Q: The target is a bacterial integrase: MIDHESQFLDFIVHRGVGSKDVVASSPVSYISYLNSVAKLIGRDITPALLRNESDVLKIARCISGKRKPKTIQNYCTAMRQYADMVAAKGL

The starting nanobody is: QVQLQESGGGLVQAGGSLRLSCAASGSIIILNGNGWYRQAPGKQRELVAVIVRSKRVYADSVKGRFTISRDNAKNTVYLQMDSLRPEDTAVYYCNAKDPDDPEDLYWGQGTQVTVSS

Backbone model:
Amino acid sequence: MIDHESQFLDFIVHRGVGSKDVVASSPVSYISYLNSVAKLIGRDITPALLRNESDVLKIARCISGKRKPKTIQNYCTAMRQYADMVAAKGL
Amino acid sequence: QVQLQESGGGLVQAGGSLRLSCAASGSIIILNGNGWYRQAPGKQRELVAVIVRSKRVYADSVKGRFTISRDNAKNTVYLQMDSLRPEDTAVYYCNAKDPDDPEDLYWGQGTQVTVSS
Repeated sequence: MIDHESQFLDFIVHRGVGSKDVVASSPVSYISYLNSVAKLIGRDITPALLRNESDVLKIARCISGKRKPKTIQNYCTAMRQYADMVAAKGL
Repeated sequence: QVQLQESGGGLVQAGGSLRLSCAASGSIIILNGNGWYRQAPGKQRELVAVIVRSKRVYADSVKGRFTISRDNAKNTVYLQMDSLRPEDTAVYYCNAKDPDDPEDLYWGQGTQVTVSS
């Protein structure tokens, strides 16, 4: 499960507004990627799990070899978005 | 294999309404999430609305005017567009994501919406 899923969806949908970054992936893909990560690690996605880039990389190392490298890159992108939300919202 | 087909586009005067439909074929239930996007000529494609489970989120430019909804029995996603403006003119695309296949994002072919002043 993804903790703060509704807030995360709001965050990634509105992140491109007023920003130079264009979200390349669909918000629904980011939700799917985080659910896949949660399944692989057997833990819910929470602010305590994904505080910053260091946490993202730790999880990426734990699941390395369980998916294609491109898939791991996609998971990391979603995890970074979640960590960015955690930081921006003080969660 | 999922195929998505948008319909319901057309020409409408400013202030009018349209309802877009996105039907999925191939007996696949659209389970986890769906989005509507639009692309005007010479512009980048932009997100309009997304629905994940029961949560609906909208781009600021359409909030309060557009409503995304889903009928799982018909395997169809809708976009109700009210109070249309000329700047809403674009090709509208829907997508769908299978929660168990992170590599597959399905897109429709698009439906034209033209809002005249």

A: Every structure here, like every gain, loss or unchanged result, is computed rather than measured.

Q: The first variant changes the binder from G to I at position 33, V to Y at 57 and N to Y at 95. V57 rests against target L9 and V13; G33 and N95 graze target V28. What happens?

A: It ranks worse, with no reliable bound structure. The larger side chains may crowd the interface, but their effects cannot be separated.

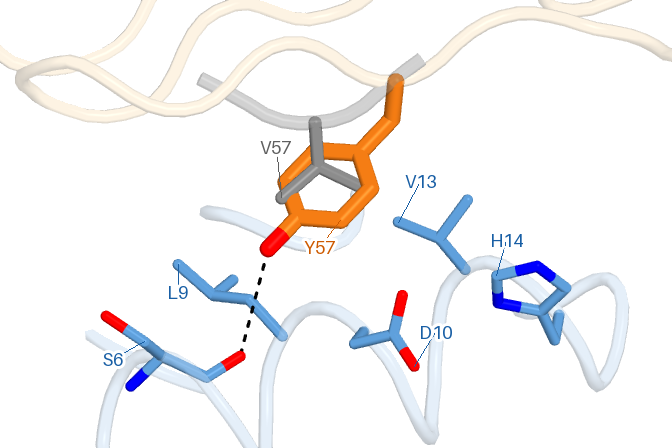
V to Y at position 57, old side chain gray and new orange, with target S6, L9, D10, V13 and H14 in blue. Here and below, any dashes link polar atoms that lie close in one sampled model; the description keeps to bonds found in a majority of the models.

Q: What about R to P at position 53, P to A at 99 and L to I at 105? R53 forms a salt bridge with target E5, P99 has no stable partner, and L105 skims target S26, V28 and S29.

A: The modelled interface deteriorates, and the binder's placement becomes uncertain. Losing the salt bridge may contribute.

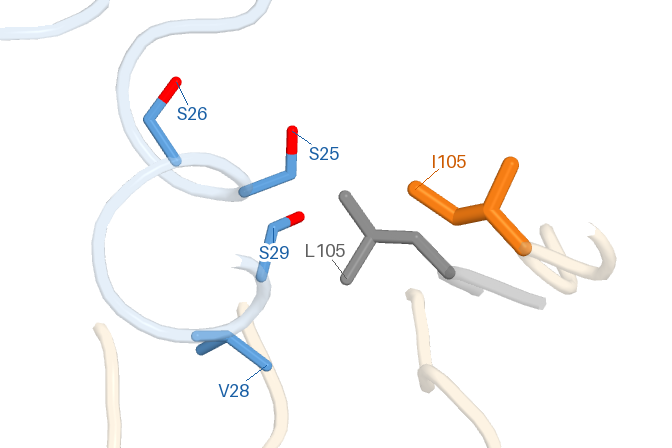
L to I at position 105, with target S25, S26, V28 and S29.

Q: In CDR2, V52 lies against target L9 and I31. How does V to G at position 52 fare?

A: It brings a predicted loss, without a dependable pose. Glycine has no side chain, so it probably leaves this hydrophobic patch uncovered.

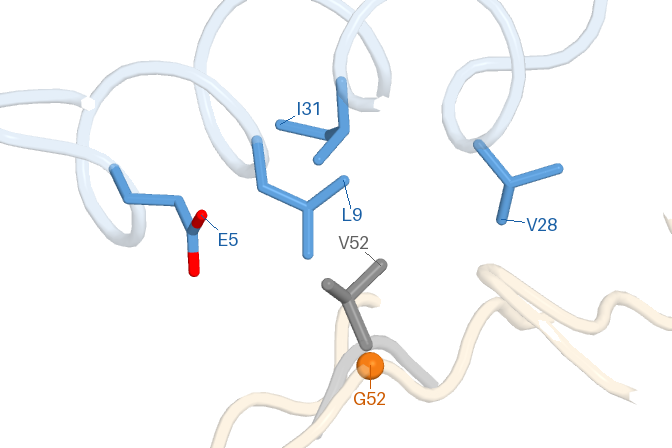
V to G at position 52, overlaid on the earlier pose, with target E5, L9, V28 and I31.

Q: And V to I at position 57, beside target L9 and V13?

A: Predicted affinity falls. No convincing pose emerges, so contacts cannot explain why one extra carbon hurts.

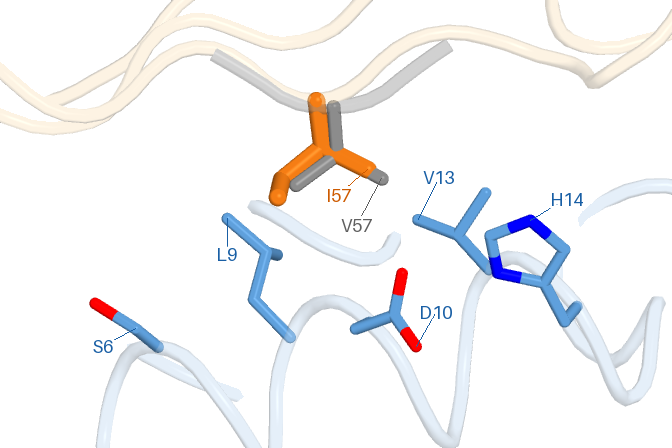
V to I at position 57, with target L9, D10 and V13.

Q: What of R to Q at position 53, the partner of target E5?

A: This variant ranks worse and cannot be placed reliably. Glutamine is polar but neutral, suggesting that the positive charge matters.

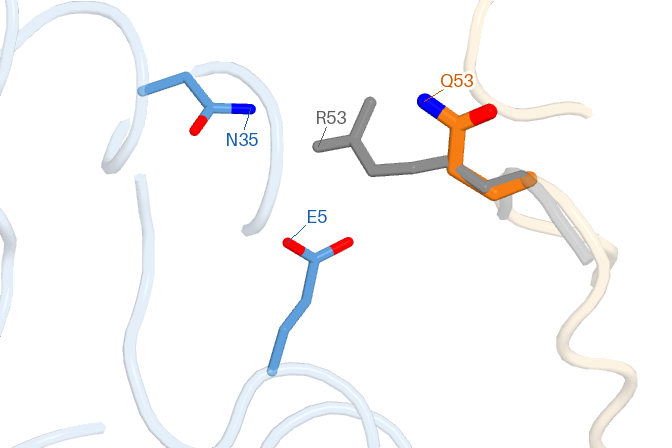
R to Q at position 53, with target E5 and N35.

Q: Next is K to F at position 55 in CDR2. The lysine touches target S6 and L9 and forms a salt bridge with target D10.

A: Predicted affinity holds about level. The ring lies against target E5 and S6, so the salt bridge appears replaceable.

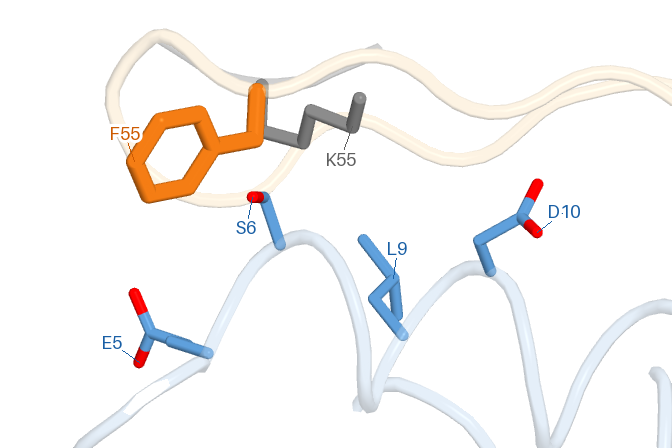
K to F at position 55, with target E5, S6, L9 and D10.

Q: How about N to F at position 32, N to S at 34 and V to L at 57? N32 lacks a lasting contact, N34 brushes target V28, and V57 meets target L9 and V13.

A: The ranking hardly moves, and the parent sequence stays. F32 reaches target I31, S34 still brushes V28, and L57 adds target D10. These edits may be individually neutral or may cancel.

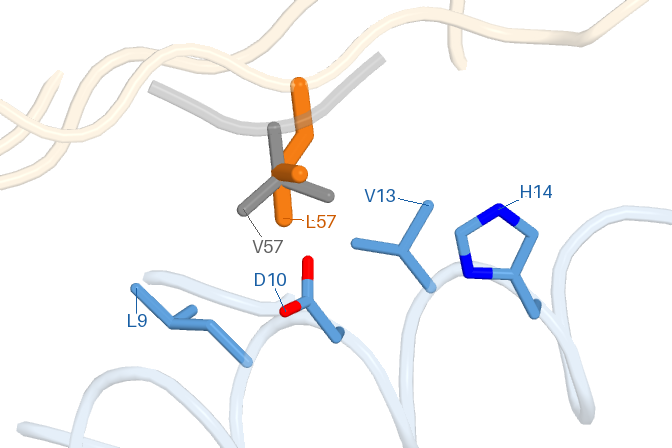
V to L at position 57, with target L9, D10, V13 and H14.

Q: And G to R at position 33, V to A at 50 and N to M at 95? G33 and N95 lightly touch target V28, while V50 sits against target L9.

A: A predicted loss follows, with no trustworthy pose. Crowding at 33 or reduced packing at 50 could be responsible.

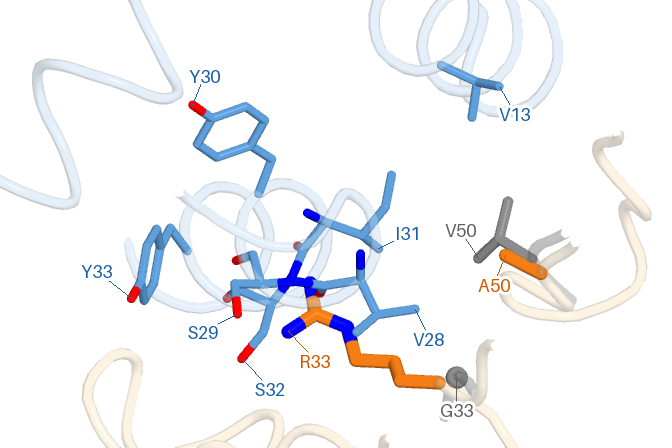
G to R at position 33 and V to A at 50, overlaid on the earlier pose, with target V13, V28 and I31.

Q: What does K to T at position 55 do, where lysine contacts target S6, L9 and D10?

A: Predicted affinity rises sharply, and this becomes the parent sequence. T55 gives up the salt bridge but keeps the packing and hydrogen bonds to target S6. In CDR3, P99 gains backbone hydrogen bonds with target S32 and N35, and D100 bonds to N35, while contacts with target T71 and Y75 disappear. The short polar side chain may let the whole binder settle differently.

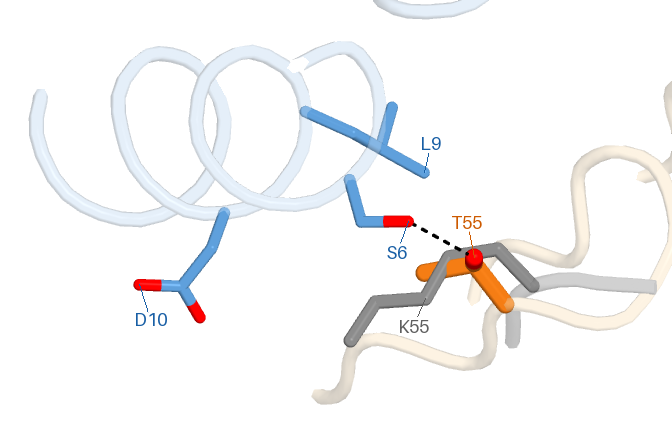
K to T at position 55, with target S6, L9 and D10.

Q: Next come N to W at position 34, K to G at 97 and D to Y at 100. N34 grazes target V28, K97 lies along target V28 and S29, and D100 hydrogen bonds to target N35.

A: The variant ranks worse. W34 and G97 only skim target V28, and Y100 trades the hydrogen bond for packing. Lost contacts or tryptophan's bulk might be the cost.

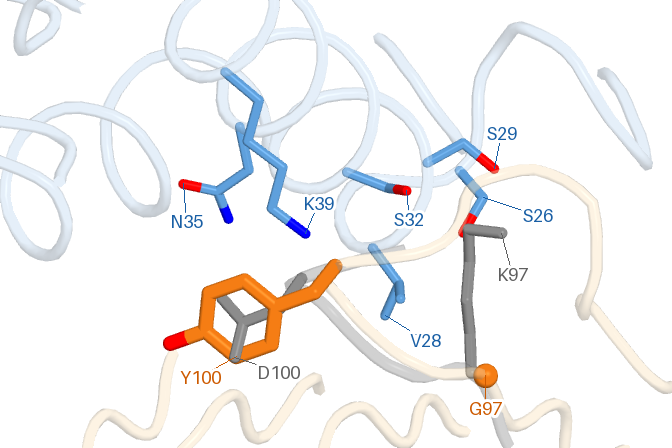
D to Y at position 100 and K to G at 97, with target V28, S29 and N35.

Q: Suppose K to G at position 97 and D to Y at 100 come with P to L at 99, whose backbone bonds to target S32 and N35?

A: The modelled interface improves, and all three edits carry forward. L99 loses the S32 bond, keeps the N35 bond and reaches target I31; Y100 rests on N35, and R53 adds packing against target E5. Leucine's hydrophobic contact may help, though W34 is also absent here.

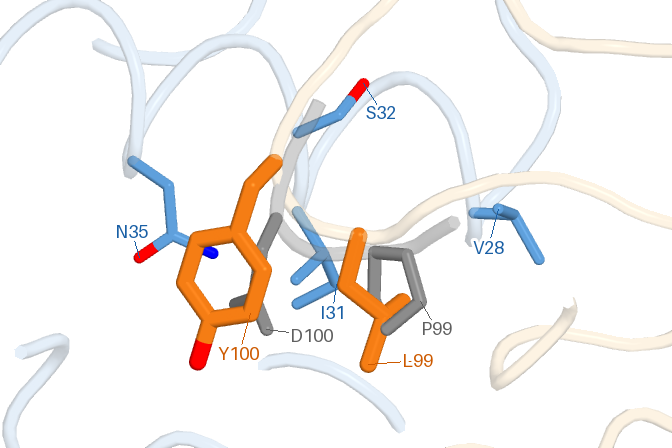
P to L at position 99 and D to Y at 100, with target I31, S32 and N35.

Q: What about I to D at position 28, L to F at 31 and D to L at 104? None of these binder residues consistently touches the target.

A: They give a predicted gain and join the parent sequence. The replacements make no stable target contacts either, leaving the gain unexplained.

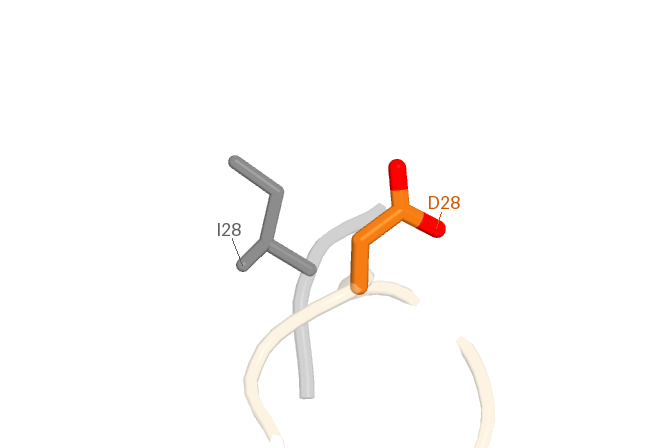
I to D at position 28, with no target residue near enough to draw.

Q: And V to R at position 57, G to M at 97 and D to S at 101? V57 now contacts target L9, D10 and V13; G97 brushes target V28, and D101 target S32.

A: Predicted affinity drops steeply. R57 forms a salt bridge with target D10, M97 meets target V28 and S29, and S101 makes a backbone bond to S32. However, L99 leaves target I31 and R53 loses packing on target E5, so the new contacts may displace more useful ones.

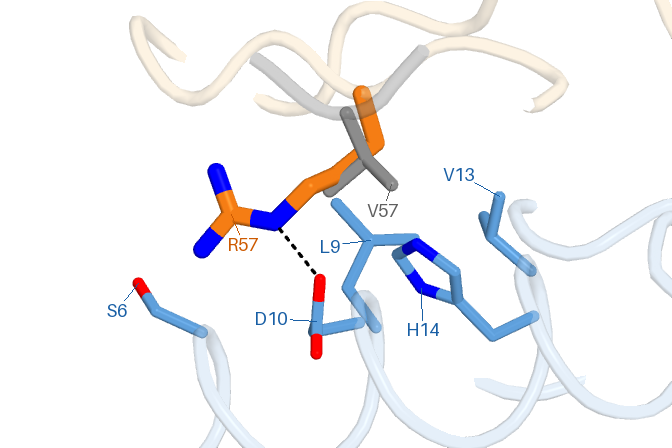
V to R at position 57, with target L9, D10 and V13.

Q: L105 only skims target S26 and S29. What follows from L to F at position 105?

A: The ranking is essentially unchanged, so leucine stays. The ring settles against target S26 and V28, apparently to little benefit.

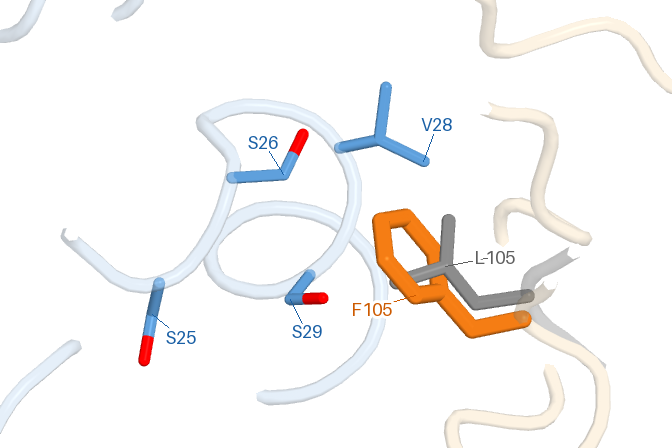
L to F at position 105, with target S26, V28 and S29.

Q: In CDR3, P102 rests on target S32 and Y33. How does P to I at position 102 do?

A: It ranks worse, despite adding contact with target S29 and a backbone hydrogen bond to S32. Proline's rigidity may be holding the loop in shape.

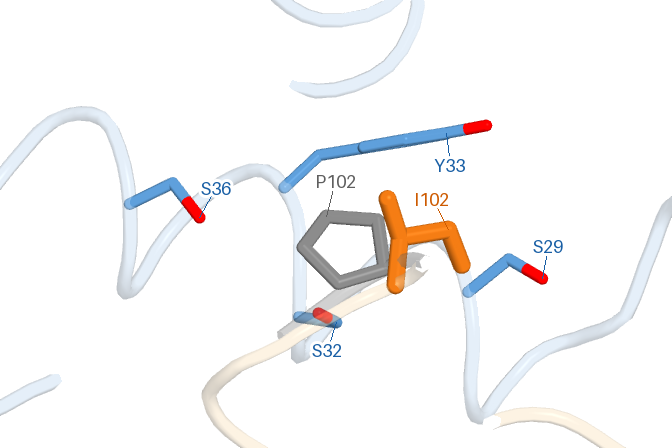
P to I at position 102, with target S29, S32, Y33 and S36.

Q: And P to L at position 102, starting from the same contacts?

A: The predicted loss is large. Leucine also bonds to target S32 through the backbone and reaches target Y75, again suggesting that loop shape outweighs extra contact.

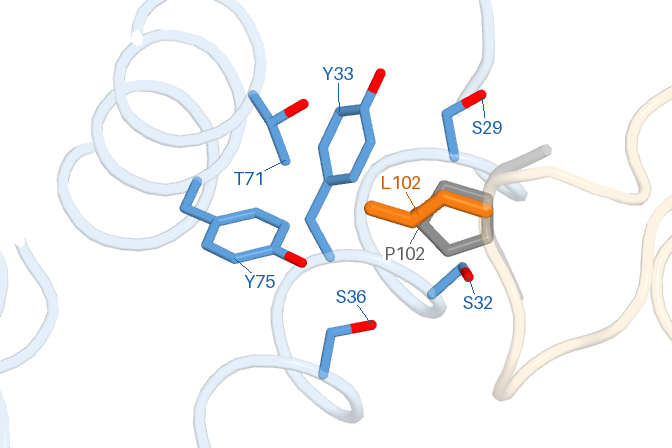
P to L at position 102, with target S32, Y33 and Y75.

Q: What of V to L at position 50, L to V at 99 and L to H at 105? V50 touches target L9, L99 meets target I31 and N35, and L105 grazes target S26 and S29.

A: The modelled interface deteriorates severely. L50 adds target P27, V99 adds a backbone bond with target S32, and H105 hydrogen bonds to S26 and S29, while R53 loses packing against target E5. These contacts do not readily explain so large a loss.

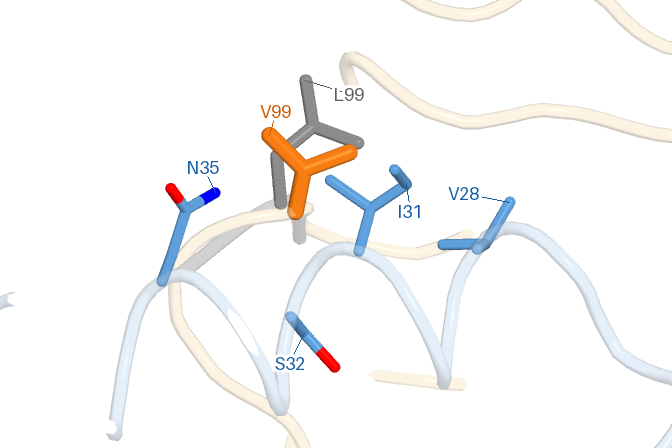
L to V at position 99, with target V28, I31, S32 and N35.

Q: And G to S at position 33 in CDR1, where glycine just brushes target V28?

A: Predicted affinity decreases. S33 and L99 now press against V28, but R53 and T55 lose packing on target E5 and S6, respectively. Even a small side chain here may shift CDR2.

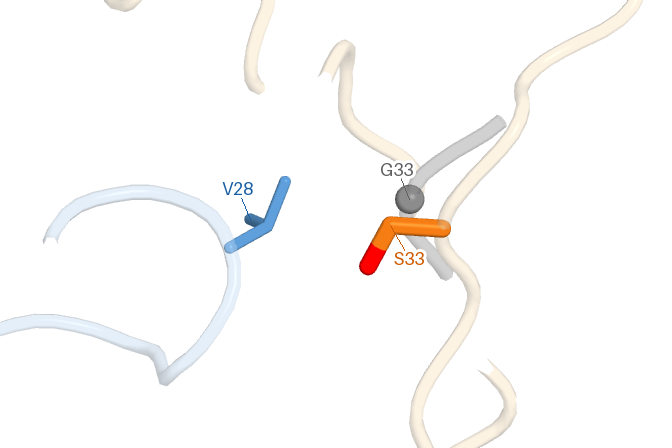
G to S at position 33, with target V28.

Q: Which design ranks best overall?

A: The one carrying D28, F31, T55, G97, L99, Y100 and L104 ranks far better than the start and has a confidently predicted interface: QVQLQESGGGLVQAGGSLRLSCAASGSDIIFNGNGWYRQAPGKQRELVAVIVRSTRVYADSVKGRFTISRDNAKNTVYLQMDSLRPEDTAVYYCNAGDLYDPELLYWGQGTQVTVSS

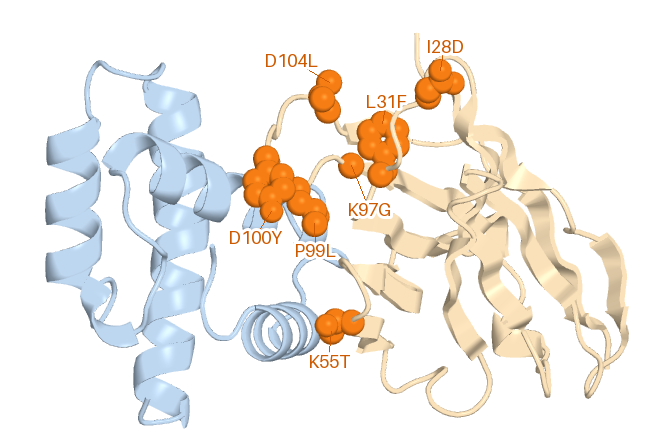
The final complex, target pale blue and binder pale orange, with side chains that differ from the start as orange spheres.

Q: What does this target want from a binder?

A: The predictions favor compact hydrophobic side chains over target L9 and V13, supplied by V50, V52 and V57. Beside them, they favor a positive R53 facing target E5 and a small, hydrogen-bonding T55 facing target S6, the only gain traced to a single edit. The framework adds Y37 against target G18, L47 against target V13, G18 and P27, and D60 bonded to target H14.

In CDR3, they favor a rigid P102 against target S32 and Y33. Hydrophobic L99 on target I31 and aromatic Y100 on target N35 are supported only as part of a combination.

They argue against removing the side chain at binder position 52, neutralizing 53, using isoleucine at 57, enlarging G33 or replacing P102 with a branched aliphatic residue. Added contacts alone are a poor guide, especially when existing CDR2 packing is lost in exchange.